The target was the TnpV protein from Agathobacter rectalis.

Target sequence: MNMELDYMQSGDYLIPNIVPNQQSNEPLGRMARLHRRWLETKHHGNFTALLMQGVLEDTCLEVGHKAEAEIDRLMEKMMKEENVTEELKRQDQMEWVRQVNNIKARAEEIVLETIVYTL

Starting nanobody, numbered sequentially along the chain: QVQLQESGGGLVQAGGSLRLSCAVSGIAASDINVYWYRQAPGKQRELVAIIFTDGEANYADSAKGRFTISRDNTKNTVYLQMDNLKPEDTAVYYCNAYVDDDEYWGQGTQVTVSS

Here is the predicted structure of the unmutated complex.
Amino acid sequence: MNMELDYMQSGDYLIPNIVPNQQSNEPLGRMARLHRRWLETKHHGNFTALLMQGVLEDTCLEVGHKAEAEIDRLMEKMMKEENVTEELKRQDQMEWVRQVNNIKARAEEIVLETIVYTL
Amino acid sequence: QVQLQESGGGLVQAGGSLRLSCAVSGIAASDINVYWYRQAPGKQRELVAIIFTDGEANYADSAKGRFTISRDNTKNTVYLQMDNLKPEDTAVYYCNAYVDDDEYWGQGTQVTVSS
């Protein structure tokens, strides 16, 4: 697709001002960085193709956003399933923190294997 | 006392099938999330599949389309049906669960896929 061609003036002539596809300015979060590194080290052909198409960072951002949304969903689900509640927090805050941290670690592992480390 | 016990591993030719079992004792299998992991020699342990208490199943990319996790509440057992097996599926397979603050693992069952 011809996204947009503009011209710049050079004396009496107009010449094409060709710019590459621009990607989001958003910095990559942790999950997006892990996806990028995984592509670069384990799937270099895909990495290079996305880079040459000018969509590598946007692709990694999309994976990162999807991963973070899924972590949030799994956290809510697993806390409910494992009875990690506000009542537990009131009764024993240290135990609540321990269980929440354990659940988060497990949710992140699931998301790494089901979203981040996939093509 | 919560215990997990795997069985059903063995030697199979590529393209074949195996069904692994994770027998759960000391708690209802329907009350816990059950994970299947595998570990090949010299590699890190990796998640294969999970079945949640509500029956939702999630799969690692390497397992999608070939493996199916399921639960039989009457036998208190979680299964991993593995179809179209490949030599790279060769590993020790473990089931795993968390109950409160404690992590439980089975002893593992060896799956060997010959080419």

All structures and binding outcomes here were computed, and none was measured.

## Mutant 1: Y59S

Y59S, in the binder's CDR2, scored about level with the starting design, which remained the template. Tyr59 only grazed the target's Thr114, as did serine, so the ring probably contributed little.

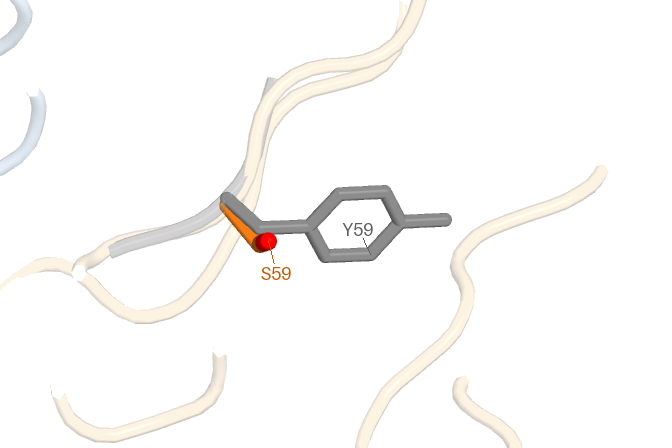
Y59S, with the old side chain gray and the new one orange; target residues, blue in these close-ups, are too distant to appear. Here and below, any dashes link polar atoms that lie close in one sampled model; a bond that most other predictions lack is treated as absent in the text.

## Mutant 2: T53H

T53H, also in CDR2, was a large predicted loss. Thr53 had hydrogen-bonded to the target's Glu81, and with histidine the complex could not be modelled reliably. A rigid ring may have fitted poorly against that carboxylate.

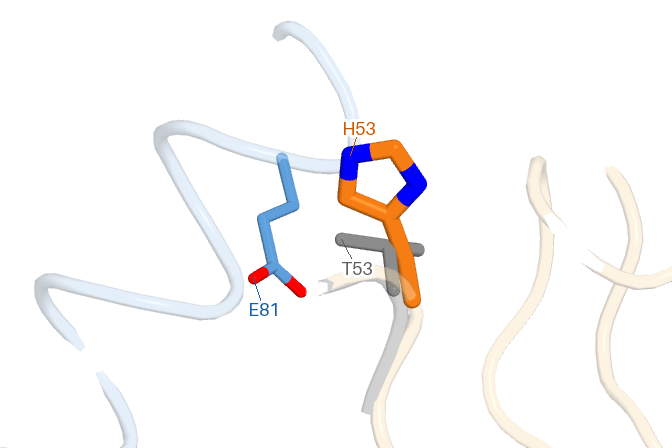
T53H beside the target's Glu81.

## Mutant 3: T53Q

T53Q scored above the template and replaced it. Glutamine lay against the target's Glu81 without threonine's hydrogen bond. The binder's framework Glu46 also no longer sat near the target's Glu113, so reduced charge repulsion may have contributed.

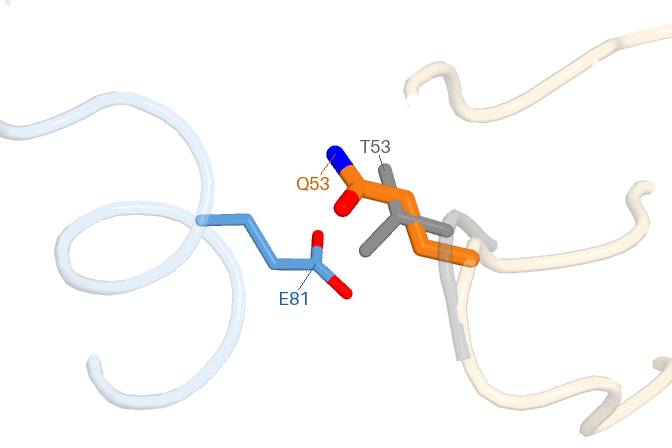
T53Q with the target's Glu81.

## Mutant 4: Y98E

The CDR3 swap Y98E was expected to hurt badly. Tyr98 had rested against the target's Arg106. Glutamate might seem a natural partner for that arginine, but the binder shifted and Glu98 paired with the target's Arg36 instead. The backbone hydrogen bond from binder Asp61 to target Glu113 also disappeared.

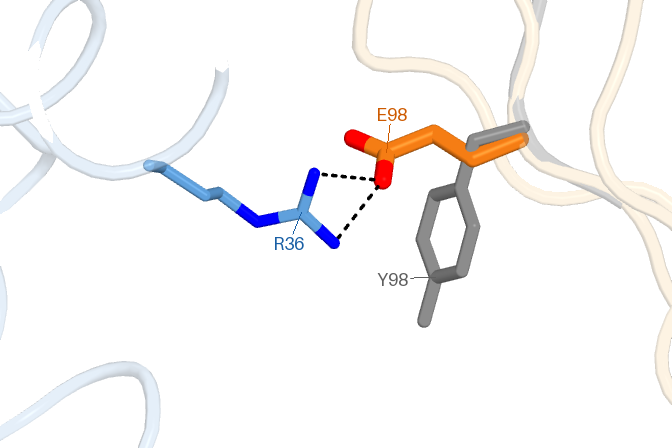
Y98E and the target's Arg36, with the old binder laid onto the new pose.

## Mutant 5: N33Q and D54E

Together, N33Q in CDR1 and D54E in CDR2 scored far below the template. Asn33 had hydrogen-bonded to the target's Glu81, and Asp54 had formed a salt bridge with its Lys77. Both swaps kept the functional group but added a carbon, and no dependable pose emerged. Reach may have mattered at either position.

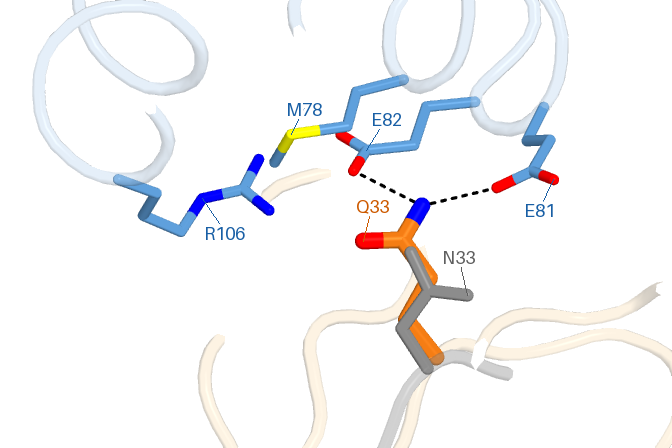
N33Q among the target's Met78, Glu81, Glu82 and Arg106.

## Mutant 6: I50S and Y98K

The mutant carrying I50S and Y98K was expected to be a much weaker binder, and its placement was uncertain. Serine removed the hydrophobic bulk that CDR2's Ile50 had set against the target's Ile110. Lysine put a positive charge where Tyr98 had met the target's Arg106. Either could explain the result.

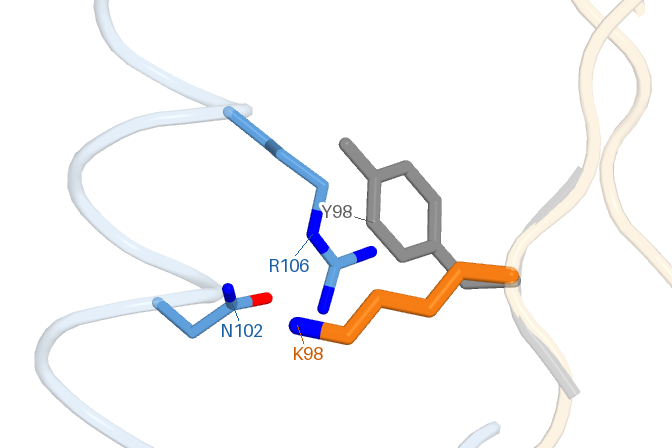
Y98K laid onto the earlier pose, near the target's Asn102 and Arg106.

## Mutant 7: F52Y and Y59N

Combining F52Y and Y59N in CDR2 brought a large predicted loss, with no trustworthy pose. Phe52 had nestled against the target's Leu74, Lys77 and Met78, whereas Tyr59 only brushed Glu113 and Thr114. Since position 59 had tolerated serine, an extra hydroxyl in Phe52's largely nonpolar patch was the likelier culprit, though it was not tested alone.

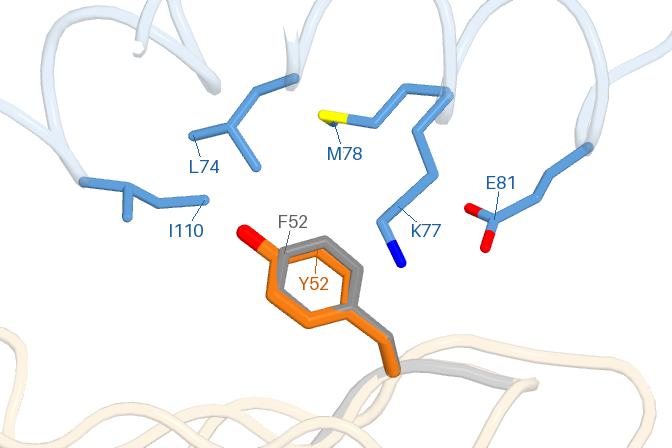
F52Y laid onto the earlier pose, with the target's Leu74, Lys77, Met78, Glu81 and Ile110.

## Mutant 8: D101T

D101T, in CDR3, was expected to help, and the mutant became the template. Asp101 had sat near the target's Glu95, acid facing acid. Neutral threonine settled against the target's Arg98, Gln99 and Asn102. Less repulsion and better packing apparently outweighed losing the backbone bond between binder Asp61 and target Glu113.

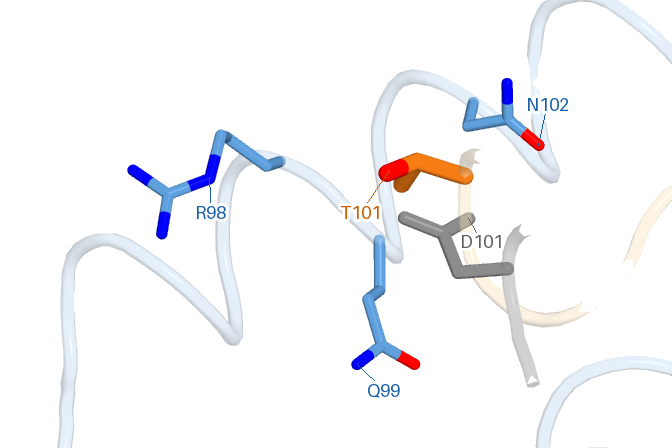
D101T with the target's Arg98, Gln99 and Asn102.

## Mutant 9: Q53T

The reversal Q53T scored far below the template. Threonine still touched the target's Glu81 and regained its hydrogen bond, while the binder's Phe52 lost contact with the target's Ile110. These small differences did not readily explain so large a drop.

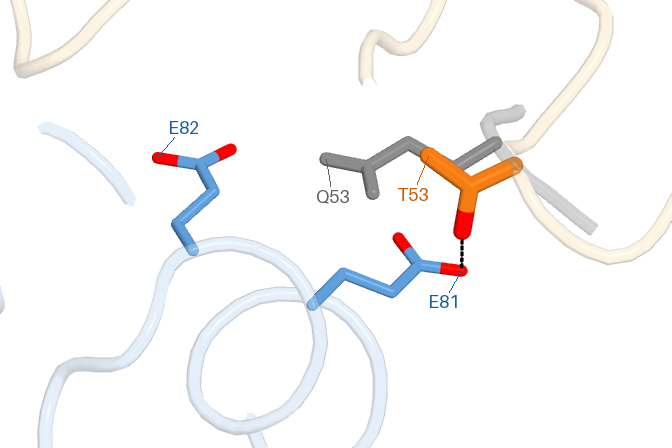
Q53T near the target's Glu81 and Glu82.

## Mutant 10: Q53T, A57T and T101Y

Q53T, A57T and T101Y together gave a predicted gain, and all three entered the template. Thr53 again hydrogen-bonded to the target's Glu81, and position 57 in CDR2 made no lasting contact before or after. Tyr101 kept threonine's contact with the target's Gln99, but also reached Leu88 and the loop residue Asn83, hydrogen-bonding to the latter's backbone.

Elsewhere, binder Tyr35 bonded to target Arg106, and binder Asp61 regained its backbone bond to target Glu113. The target's Ile110 now met the binder's Asn58 rather than Tyr35 and Phe52. Tyrosine's reach was a plausible source of the gain, given Q53T's poor showing alone, but no swap could be credited separately.

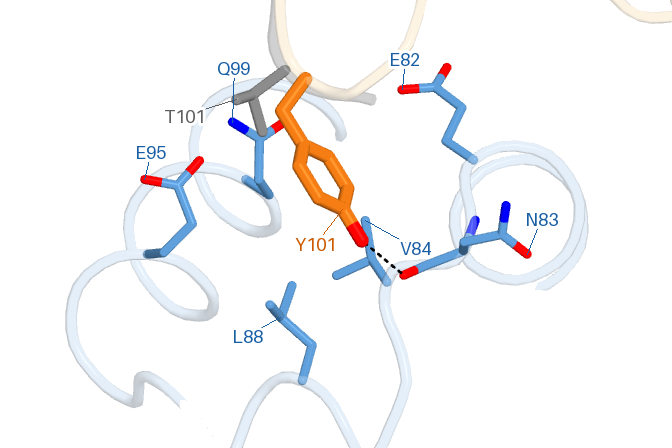
T101Y near the target's Asn83, Leu88 and Gln99, with the old binder laid onto the new pose.

## Mutant 11: Y101L

With Y101L, the nanobody was expected to be a far weaker binder, and no reliable complex was found. Leucine is shorter than tyrosine and has no hydroxyl, so it could not reproduce the bond to the target's Asn83 backbone and may have filled the space by Leu88 and Gln99 less well.

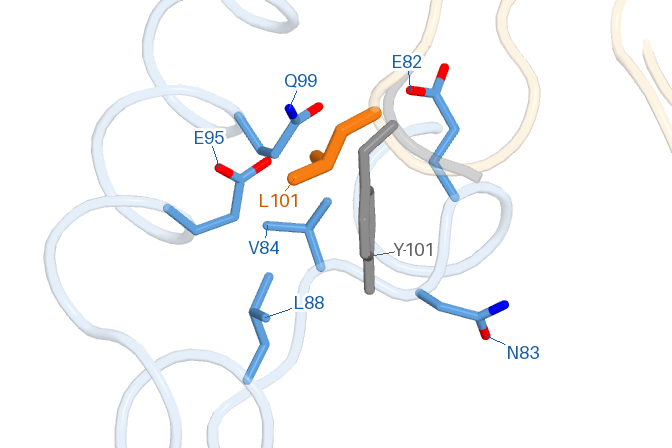
Y101L laid onto the earlier pose, near the target's Asn83, Leu88 and Gln99.

## Mutant 12: E56V

A large predicted loss followed E56V in CDR2, leaving the pose unresolved. Glu56 had formed salt bridges with the target's Arg73 and Lys77, which valine cannot do. Those attractions were probably worth more than relief from the target's nearby Glu70.

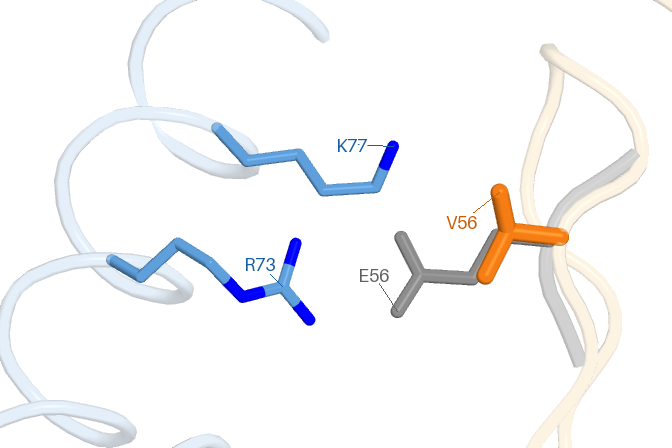
E56V laid onto the earlier pose, facing the target's Arg73 and Lys77.

## Mutant 13: Y101R

Y101R scored far below the template. Like tyrosine, arginine hydrogen-bonded to the target's Asn83 backbone and touched Leu88 and Gln99, though it leaned on Val84 instead of Asn83. The bond alone was evidently insufficient. A flexible, charged chain may have suited this site less than a ring, and the binder's Phe52 also lost contact with the target's Met78.

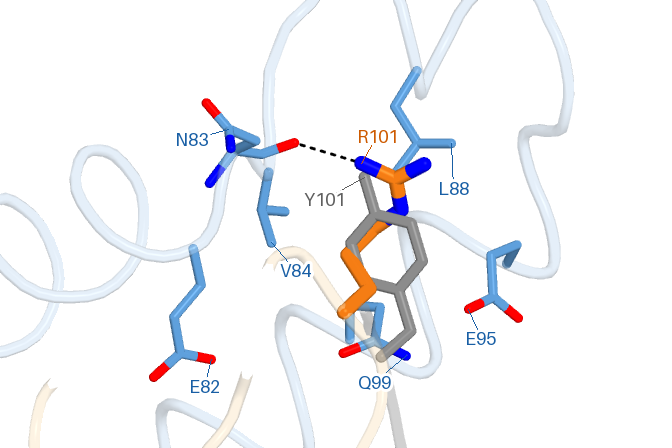
Y101R with the target's Asn83, Val84, Leu88 and Gln99.

## Mutant 14: N58S and Y59V

The CDR2 pair N58S and Y59V scored above the template and was carried forward. Asn58 had pressed against the target's Ile110, while serine only skimmed Ile110 and Thr114. Valine, like Tyr59, hardly met the target. The binder's Tyr35, in CDR1, gained packing against the target's Arg106, so the benefit may have been indirect; the swaps' own contacts did not explain it.

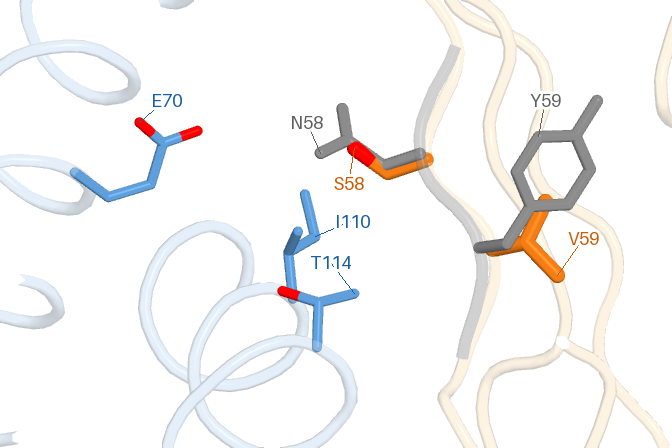
N58S and Y59V near the target's Glu70, Ile110 and Thr114.

## Mutant 15: F52N, T53W and Y101T

F52N, T53W and Y101T were jointly expected to hurt severely, and the mutant had no credible pose. Asparagine removed the ring lying on the target's Leu74, Lys77 and Met78, and bulky tryptophan replaced the hydroxyl bonded to Glu81. Threonine at 101 was probably too short to reach the target's Asn83. The individual costs could not be separated.

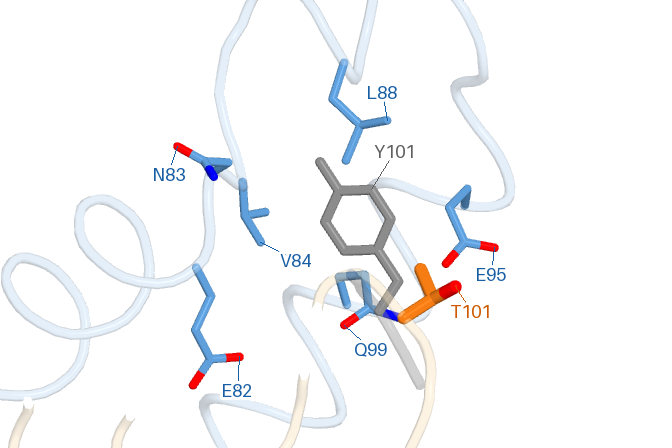
Y101T laid onto the earlier pose, near the target's Asn83, Leu88 and Gln99.

## Mutant 16: N33I, E56Y and Y101F

The combination of N33I, E56Y and Y101F scored far below the template and could not be placed with confidence. Each removed a group that had bound the target: the amide at Glu81, the carboxylate at Arg73 and Lys77, and the hydroxyl at Asn83. The value of Tyr101's hydroxyl alone therefore remained unknown.

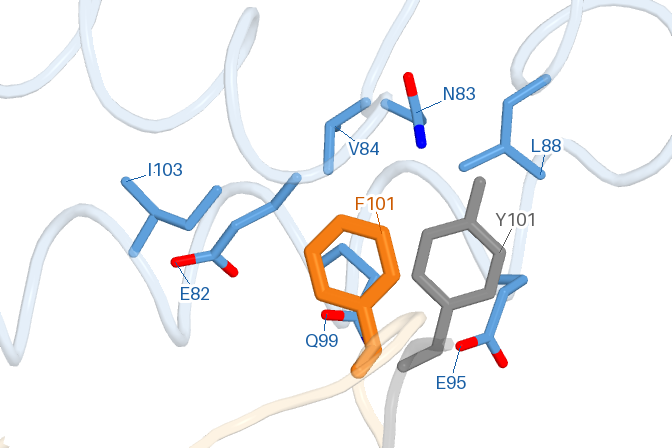
Y101F laid onto the earlier pose, near the target's Asn83, Leu88, Gln99 and Ile103.

## Mutant 17: E56I and Y98L

E56I with Y98L produced a large predicted loss and no settled pose. Isoleucine gave up the salt bridges to the target's Arg73 and Lys77, while leucine removed the ring beside its Arg106. The earlier E56V result suggested that losing the charge could have been enough.

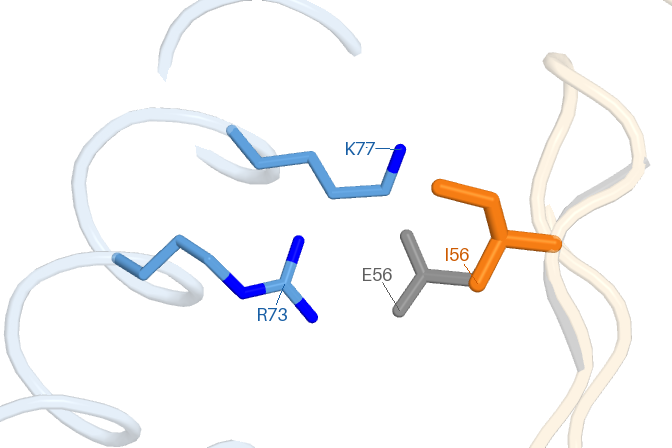
E56I laid onto the earlier pose, beside the target's Arg73 and Lys77.

## What the predictions favor

Mutant 14 was the best design, carrying A57T, N58S, Y59V and D101Y relative to the start. It was expected to be a much stronger binder than the starting nanobody, and its interface was modelled with confidence.

Final sequence: QVQLQESGGGLVQAGGSLRLSCAVSGIAASDINVYWYRQAPGKQRELVAIIFTDGETSVADSAKGRFTISRDNTKNTVYLQMDNLKPEDTAVYYCNAYVDYDEYWGQGTQVTVSS

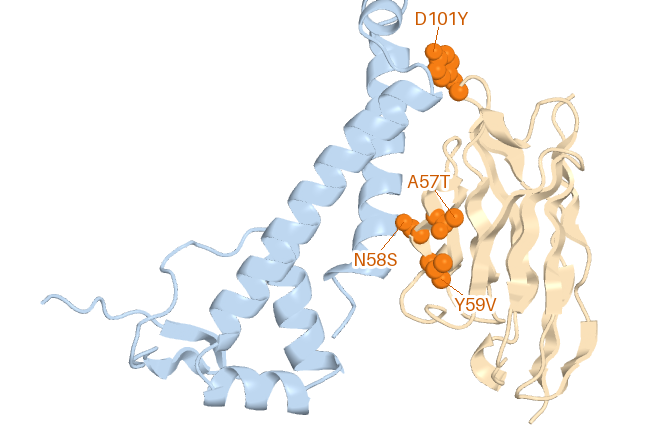
The final complex, with the target pale blue, the binder pale orange and side chains differing from the start as orange spheres.

The predictions favored an acid at binder position 56, facing the target's Arg73 and Lys77, and tyrosine at 101, reaching its Asn83 backbone and Leu88. Tyr98 beside the target's Arg106 and Phe52 on its Leu74 and Met78 also seemed worth keeping. So did short polar side chains at 33 and 54, for target Glu81 and Lys77, and Ile50, for target Ile110. Of these five, only position 98 was changed alone. The binder's Tyr35, Tyr37 and Leu47 met the target's Arg106, Glu109 and Ile110 but were never varied.

Position 53, by the target's Glu81, took threonine or glutamine depending on the surrounding sequence, while 57 to 59 accepted small side chains. The predictions argued against large rings at 53, hydrophobic replacements for Glu56, a charge at 98, and aspartate, leucine or arginine at 101.